# A nanobody against an actinomycete alpha/beta fold hydrolase

An arginine near the end of a helix marks this site on the target, an alpha/beta fold hydrolase from Actinomycetes. Beside it lie hydrophobic side chains and a loop rich in serine and glycine. All structures and outcomes here come from comparing computer predictions, not from measurement.

Target sequence: MRIDVDVVRVDDIAVGYRHAGSGRSGVPWVFVHGLGEDSASWAAQLSVIGETRPAFAVDVRGHGRTRLGRADGTLRQLADDLLGFLRTVGPSVCVGFSMGGAVVLAAAAREPELVEHVVPVCTSSVVGRRAAERFRTRADGIEAGGAEFARASLSENLTANVPDRPPAGWAEQLASRLAAIGDGKGYANGARAMASMHEDPLTPRLAGVRAPVDVFVGERDTSCPWRAGEIIAGAVSDGRCHLLPGVGHFVNIERPDVLTGALTSLR

Starting nanobody: QVQLVESGGGLVQAEGSLRLSCLVSGDIFSLYAIGWYRQAPGKQREFVARIILKGATIYADSVRGRFTISKDNSKKTLYLQMGSLQPEDTAVYYCRLYPKDGYWGQGTQVTVSS

The two are predicted to dock like this:
């Protein structure tokens, strides 16, 4: 499946994105990546979903092809960016991994008419105190130490959270993410957005979600465990929670085939 | 202020054709997704077709193959070419543009007699 790369003007920024399914009809699918990556992380899923419908993967503010602009370190701003993109494609299925899961849930709660189905993956609607402190420390370190600190921090985080035997394509996965964060300012901005969920959790706002919600949780995910998925599913009017067997938090690195299978089961 | 004005509706016999137009006043015509919805008496408004980013066209299953959506950016006009019309296509047809607050036209009636 051919994947095109482009940008589109959304309010004050140009949102970078990858696109598959040119010439296809049907409800579009829109994919949102996690902290410290970009739309390239969705390439395998774009190829499969794009066989039957338009599929888009966006670059979150300050990642990939989307410039940082006037960033404010909030989940609200990241959700505003997604909503602006959704206005160029109309009502869509929205898939989000980790940080991207929080972004798609926030968007669906605020403008439910633009989201036909929410698929949060390995994510949470709350951030605990210790996690918030780790996110803030990472952001502070990047702001002080620049791109070199950002690269080291990303490499260390991924290494610590992927199995002892790196999966096939590990070097390519790491290189892609290092390129996606560039100078690290977007990575710091995303980390602050995640930390802000400690003081302003998303869970109470989920009452605004009208679309069906299918949450996928990695069986071994200690960052966003099964309970986090249950909280999301219980806070929305039409929610279900599903287990991804044998994977931790970084399902898109560990078992991209399991992730693709889960998404295609919803078609 | 942005206004959407539909035209081209009317009475037509089954298997007939109609072409709907939606004229958009304002500079935002090409910036957003734009499309058609319809509402039959006693039913909820339903999606018909839209044009989105990169010019992709999306159709409801009930109209795929019979209806063609298109637009002319220079004329700020959206079109719906409707062919092989059936009585179940009878509805008020609405134009919709997707900025932050959303815009709807006032609608144009299409009536398909058997």
């Amino acid at each position: 499946m051919r994947i095109d790369v482009d940008v589109v003007r959304v309010d004050d920024i140009a949102v970078g994105y990858r696109h598959a399914g040119s010439g296809r009809s049907g409800v579009p699918w829109v994919f949102v990546h996690g902290l410290g990556e970009d739309s390239a992380s969705w390439a395998a899923q774009l190829s499969v979903i794009g066989e039957t419908r338009p599929a888009f993967a966006v670059d979150v503010r300050g990642h990939g092809r989307t410039r940082l602009g006037r960033a404010d370190g909030t989940l609200r701003q990241l959700a505003d960016d997604l909503l602006g993109f959704l206005r160029t494609v109309g009502p869509s299925v929205c898939v989000g991994f980790s940080m991207g899961g929080a972004v798609v849930l926030a968007a669906a709660a605020r403008e439910p008419e633009l989201v036909e189905h929410v698929v949060p993956v390995c994510t949470s609607s709350v951030v605990g105190r210790r996690a918030a402190e780790r996110f803030r420390t990472r952001a502070d370190g990047i702001e002080a130490g620049g791109a070199e600190f950002a690269r080291a921090s990303l490499s260390e985080n991924l290494t610590a959270n992927v199995p002892d035997r790196p999966p096939a394509g590990w070097a390519e996965q790491l290189a892609s993410r290092l390129a996606a964060i560039g100078d690290g300012k977007g990575y710091a901005n995303g980390a602050r957005a995640m930390a802000s969920m400690h003081e302003d959790p998303l869970t109470p706002r989920l009452a605004g979600v009208r679309a069906p919600v299918d949450v996928f949780v990695g069986e071994r995910d200690t960052s966003c465990p099964w309970r986090a998925g249950e909280i999301i599913a219980g806070a929305v009017s039409d929610g279900r929670c599903h287990l991804l067997p044998g994977v931790g938090h970084f399902v898109n690195i560990e078992r991209p085939d399991v992730l693709t299978g889960a998404l295609t089961s919803l078609r | 202020q942005v206004q959407l004005v539909e035209s081209g509706g009317g009475l037509v016999q089954a298997e007939g054709s109609l072409r709907l137009s939606c004229l958009v006043s304002g500079d935002i015509f090409s910036l957003y997704a734009i499309g058609w919805y319809r509402q039959a008496p006693g039913k909820q408004r339903e999606f018909v077709a839209r044009i989105i980013l990169k010019g992709a066209t999306i159709y409801a299953d009930s109209v795929r193959g019979r209806f063609t959506i298109s637009k002319d950016n220079s004329k700020k006009t959206l079109y719906l070419q409707m062919g092989s019309l059936q009585p179940e296509d009878t509805a008020v047809y609405y134009c919709r543009l997707y900025p932050k607050d959303g815009y709807w036209g006032q609608g144009t009636q299409v009536t398909v007699s058997s």

Residues are numbered sequentially along each chain, without an antibody numbering scheme. The nanobody's CDR1 and CDR3 loops meet that arginine, target Arg87, while CDR2 covers the hydrophobic patch. Each design alters the best nanobody so far, called the working design, and is compared with it.

## Design 1: Arg50Leu/Leu53Gln

Both substitutions lie in CDR2. Arg50 hydrogen-bonds to the backbone of target Val89 and Pro91. Leu53 rests among target Val8, Tyr17, Phe56, Phe85, Thr88 and Val89, and shares a backbone hydrogen bond with Thr88.

The pair comes out far behind in the prediction, with no reliable binding pose. Leucine cannot make arginine's side-chain hydrogen bonds, and glutamine brings a polar amide into a greasy patch. Either could be responsible.

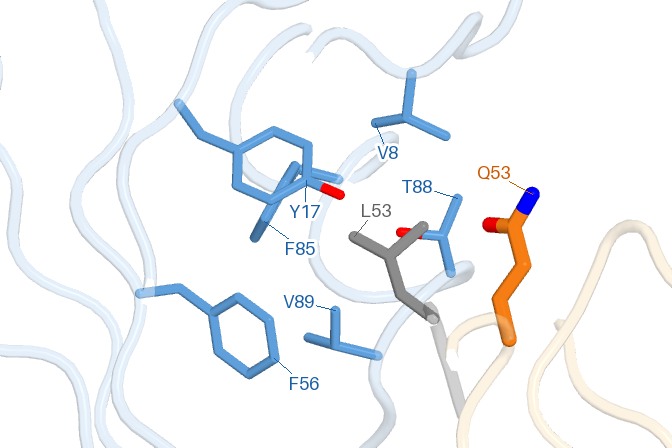
Leu53Gln is shown with target Val8, Tyr17, Phe56, Phe85, Thr88 and Val89, with the old side chain gray, the new one orange and target residues blue. Throughout, dashed lines are the polar contacts of just the one model drawn; the text goes by what most predictions agree on, which may be fewer bonds.

## Design 2: Ile58Glu

Ile58 of CDR2 lies against Gly26 and Pro28 in the target loop. With glutamate here, the design comes out far behind and cannot be placed with confidence. A carboxylate probably gains little from this uncharged surface to repay the loss of surrounding water.

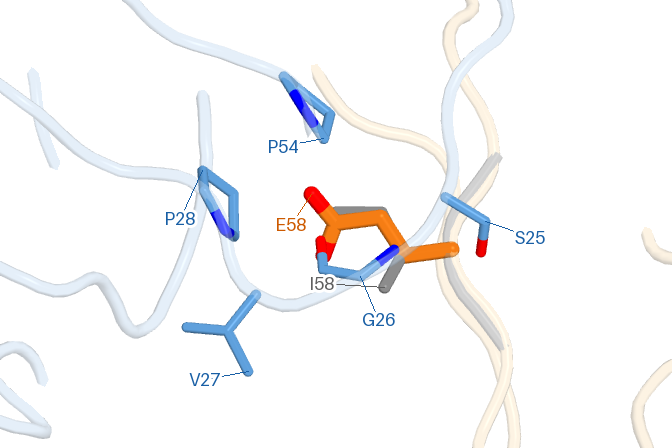
Ile58Glu is overlaid on the earlier pose beside target Ser25, Gly26, Val27 and Pro28.

## Design 3: Tyr32Lys/Tyr98Arg

Tyr32 of CDR1 and Tyr98 of CDR3 both touch target Arg87, and Tyr98 also reaches target Pro91 and Leu114. The prediction puts the double substitution far behind, without a dependable pose. Trading aromatic rings for positive charges beside an arginine may cost packing and add repulsion, though the two effects are not separated.

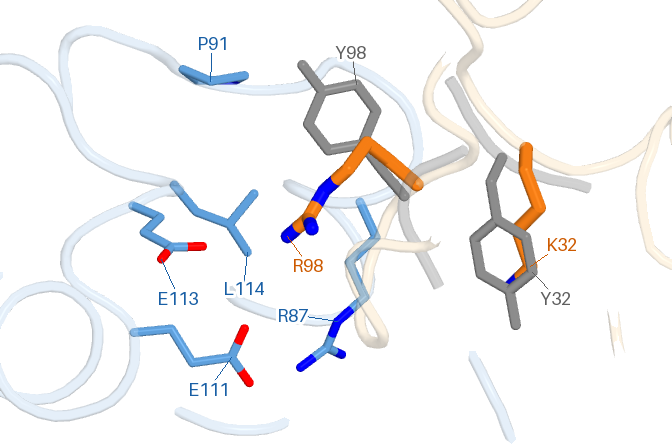
Tyr32Lys/Tyr98Arg is overlaid on the earlier pose near target Arg87, Pro91 and Leu114.

## Design 4: Ala56Gly

Ala56 in CDR2 has no consistent contact with the target. Glycine comes out ahead in the prediction and enters the working design.

Gly56 forms a backbone hydrogen bond with target Ser22, binder Thr57 forms another with target Arg24, and binder Lys54 now packs against target Asp6 and Ser22. In exchange, binder Ala33, Ile58 and Arg64 lose contact with target Thr88, Gly26 and Ser25, respectively. Glycine's small size and flexibility probably let the two loops pair backbone to backbone.

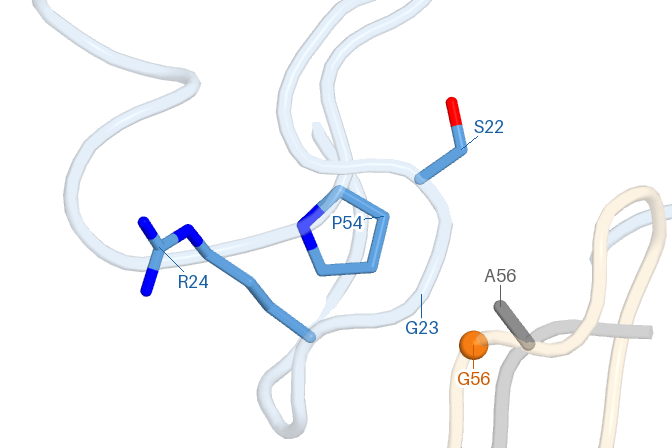
Ala56Gly is shown beside target Ser22, Gly23, Arg24 and Pro54.

## Design 5: Ile52Tyr

Ile52 of CDR2 nestles among target Pro28, Pro54, Phe56 and Val89. The tyrosine variant comes out far behind.

The ring keeps these contacts except Pro28. Binder Ile58 regains target Gly26, but Arg50 loses its hydrogen bonds to the target backbone and Leu53 leaves target Tyr17. The pocket seems shaped for a compact, branched side chain, so a different shape unsettles the neighbours.

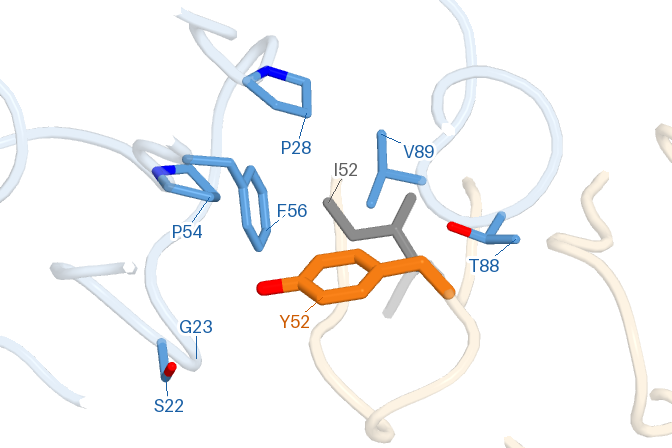
Ile52Tyr is shown among target Pro28, Pro54, Phe56 and Val89.

## Design 6: Ile58Val/Tyr98Trp

In the working design, Ile58 now touches target Val27 and Pro28, while Tyr98 touches target Gly90 and Pro91. Together the substitutions come out ahead in the prediction, and both are carried forward.

Val58 lies against target Gly26 and Val27, and Trp98 spans target Arg87 and Pro91. Valine stays nonpolar, unlike the earlier glutamate, and may fit the loop more closely. The indole offers the arginine a broad face. This design alone cannot tell which matters.

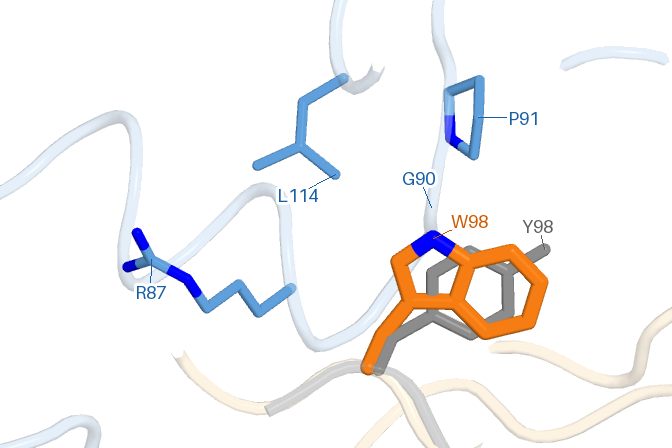
Tyr98Trp is shown with target Arg87, Gly90, Pro91 and Leu114.

## Design 7: Arg50Lys/Tyr59Trp

Arg50 still bonds to the backbone of target Val89 and Pro91, whereas Tyr59, also in CDR2, only grazes target Ser25. This pair comes out far behind, and no credible pose emerges. Lysine keeps the charge but may be unable to bridge backbone carbonyls as a guanidinium group does. The bulkier tryptophan could also interfere.

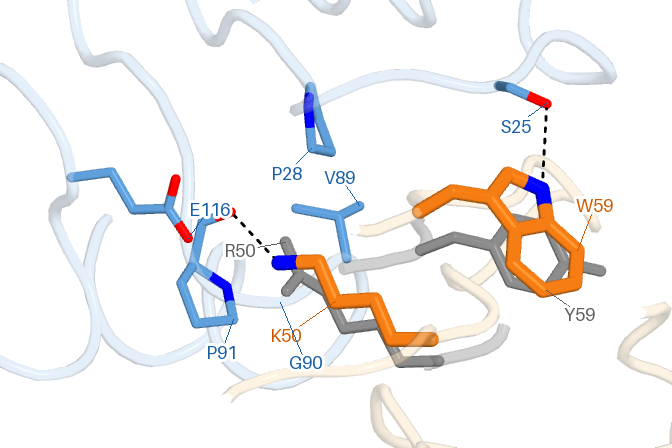
Arg50Lys/Tyr59Trp is shown with target Ser25, Val89, Gly90 and Pro91.

## Design 8: Lys100Gln

Lys100 of CDR3 packs against target Arg87. Glutamine leaves the design far behind in the prediction, with its placement uncertain. The contacts do not explain so large an effect, since removing a positive charge beside an arginine might be expected to help.

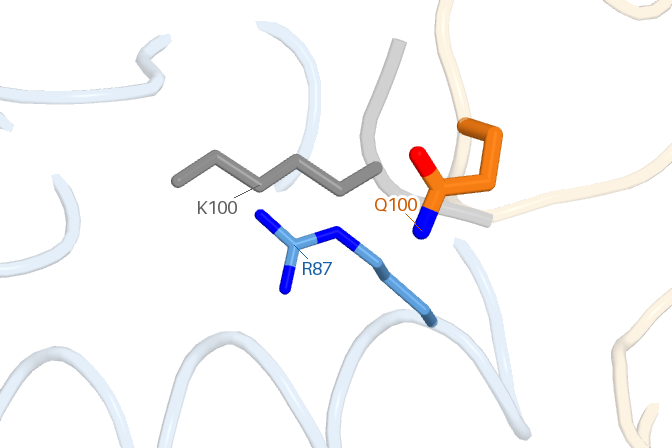
Lys100Gln is overlaid on the earlier pose next to target Arg87.

## Design 9: Arg50Leu

Arg50, which packs on target Gly90 and Pro91 besides bonding to the nearby backbone, is now replaced on its own. The design comes out far behind and lacks a trustworthy pose.

Those hydrogen bonds probably anchor the nanobody. This substitution could suffice to explain design 1, so the effect of Leu53Gln remains unknown.

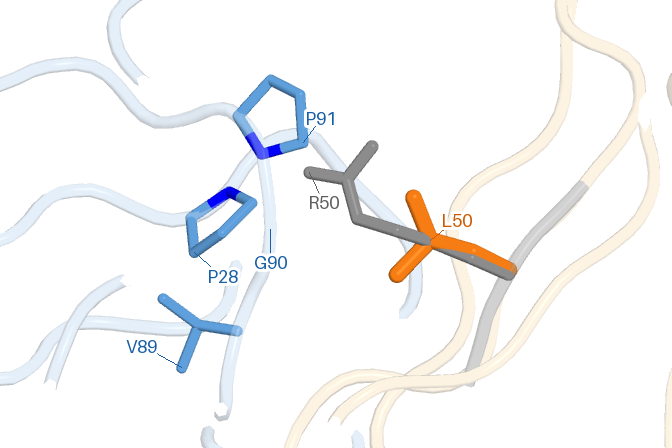
Arg50Leu is overlaid on the earlier pose near target Val89, Gly90 and Pro91.

## Design 10: Ile52Met

Ile52 again starts in the pocket formed by target Pro28, Pro54, Phe56 and Val89. Methionine comes out far behind in the prediction.

The nanobody shifts, Met52 finds no lasting contact, and Leu53 separates from target Val8, Tyr17 and Phe56. As with tyrosine, hydrophobic character appears insufficient without isoleucine's shape.

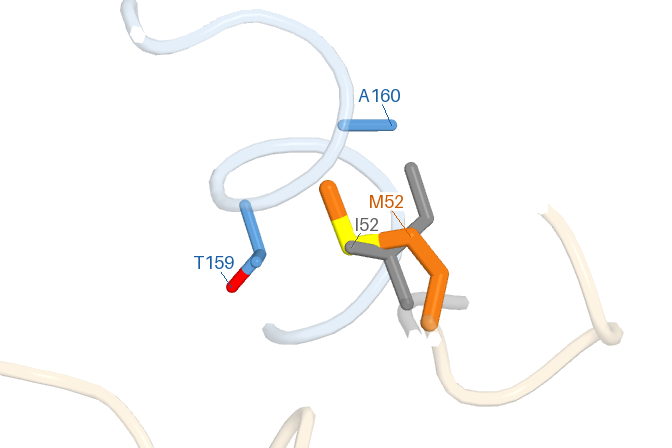
Ile52Met is shown near target Thr159 and Ala160, with the old binder overlaid on the new pose.

## Design 11: Pro99Ala

Pro99 in CDR3 only brushes target Arg87. The alanine variant comes out ahead and becomes the working design.

Ala99 touches the arginine just as lightly, so contacts do not account for the gain. Removing proline's backbone constraint may help CDR3 settle.

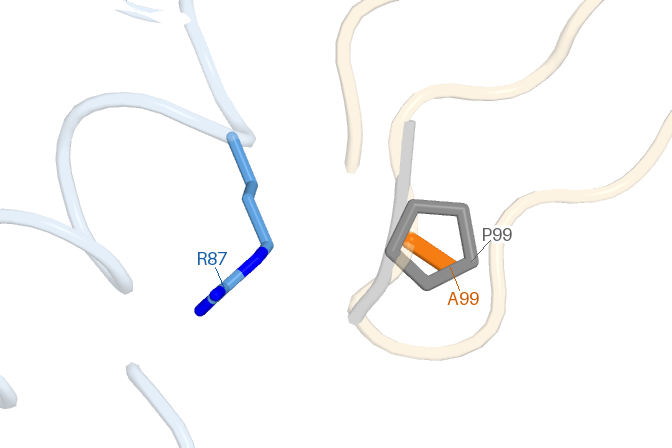
Pro99Ala is shown beside target Arg87.

## Design 12: Tyr32Lys

Tyr32, still packed against target Arg87, is replaced alone. The design comes out about level in the prediction, and tyrosine stays.

Lys32 makes only glancing contact with target Arg9, Arg87 and Thr88, so the ring appears dispensable. This points toward Tyr98Arg, or the combination, as the trouble in design 3, although the working design has since changed.

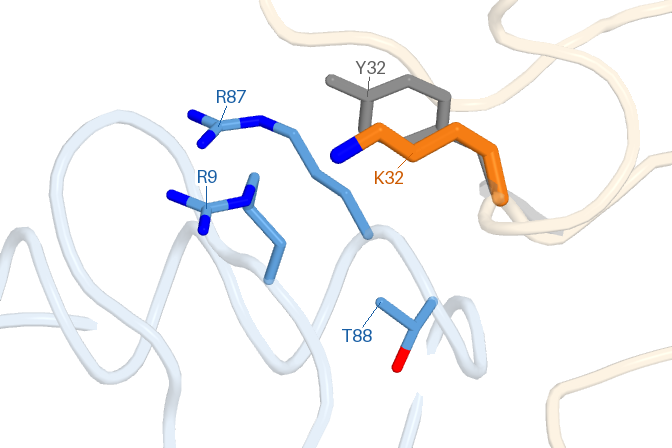
Tyr32Lys is shown with target Arg9, Arg87 and Thr88.

## Design 13: Trp98Tyr

Trp98 now covers target Arg87, Gly90 and Pro91. Restoring tyrosine leaves the prediction roughly even, and the working design keeps tryptophan.

Tyr98 touches the same residues, and binder Ala33 regains target Thr88. Either ring seems adequate, which hints that Ile58Val supplied the gain in design 6, though Ala99 was absent then.

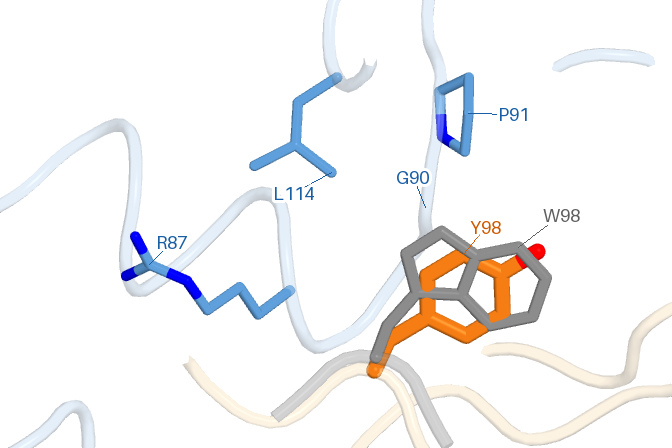
Trp98Tyr is shown with target Arg87, Gly90, Pro91 and Leu114.

## Design 14: Ala33His

Ala33 of CDR1 shares a backbone hydrogen bond with target Arg87 and packs on target Val89. With histidine, the design comes out far behind.

His33 keeps that bond, adds side-chain hydrogen bonds to the backbone of target Arg87 and Gly90, and packs on both as well as Val89. Binder Leu53 gains target Val89, but Trp98 loses target Pro91. The ring may crowd a tight space, so added contacts need not mean a better fit.

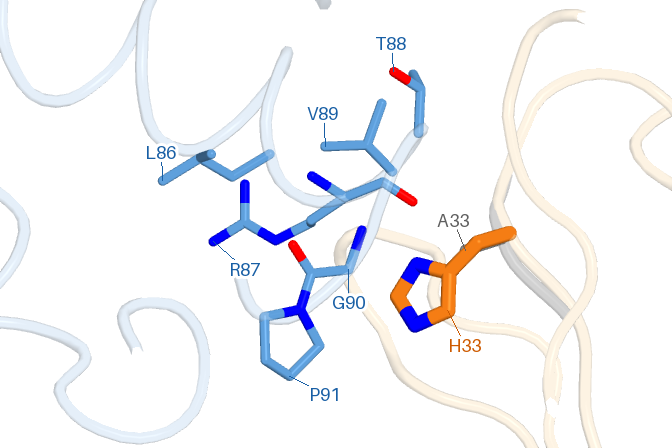
Ala33His is shown against target Arg87, Thr88, Val89, Gly90 and Pro91.

## Design 15: Ala33Arg/Gly56Phe

Ala33 and Gly56 make backbone hydrogen bonds with target Arg87 and Ser22, respectively. Enlarging both puts the design far behind in the prediction, with no convincing pose. Either large side chain could hold the backbones apart, consistent with the earlier results at these positions, but neither is tested alone.

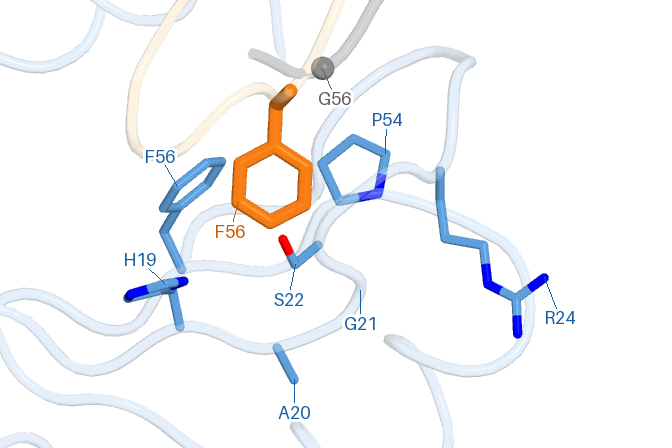
Gly56Phe is shown near target His19, Gly21, Ser22 and Arg24.

## The resulting nanobody

The best overall is design 11, which carries Ala56Gly/Ile58Val/Tyr98Trp/Pro99Ala. It comes out far ahead of the starting nanobody, and its interface is predicted with confidence.

Final sequence: QVQLVESGGGLVQAEGSLRLSCLVSGDIFSLYAIGWYRQAPGKQREFVARIILKGGTVYADSVRGRFTISKDNSKKTLYLQMGSLQPEDTAVYYCRLWAKDGYWGQGTQVTVSS

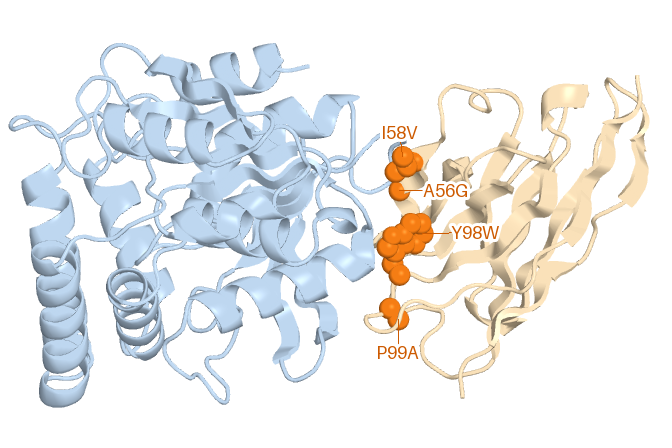
The final complex is shown with the target pale blue, the nanobody pale orange and the substituted side chains as orange spheres.

## What this target wants from a binder

The predictions favor a CDR2 that combines snug hydrophobic packing with hydrogen bonds to the target backbone. Arg50 reaches the backbone of target Val89 and Pro91, while Ile52 and Leu53 cover the patch around target Phe56. Lys54, never varied, forms a salt bridge with target Asp6. Gly56 and Thr57 pair with the target loop from Ser22 to Gly26, and a small nonpolar residue such as valine suits binder position 58.

Around target Arg87, the predictions favor a small Ala33, tyrosine or tryptophan at 98, alanine over proline at 99, and lysine over glutamine at 100. Position 32 accepts tyrosine or lysine. They argue against replacing Arg50, reshaping Ile52, placing an acid at 58, or adding bulk where the two backbones meet.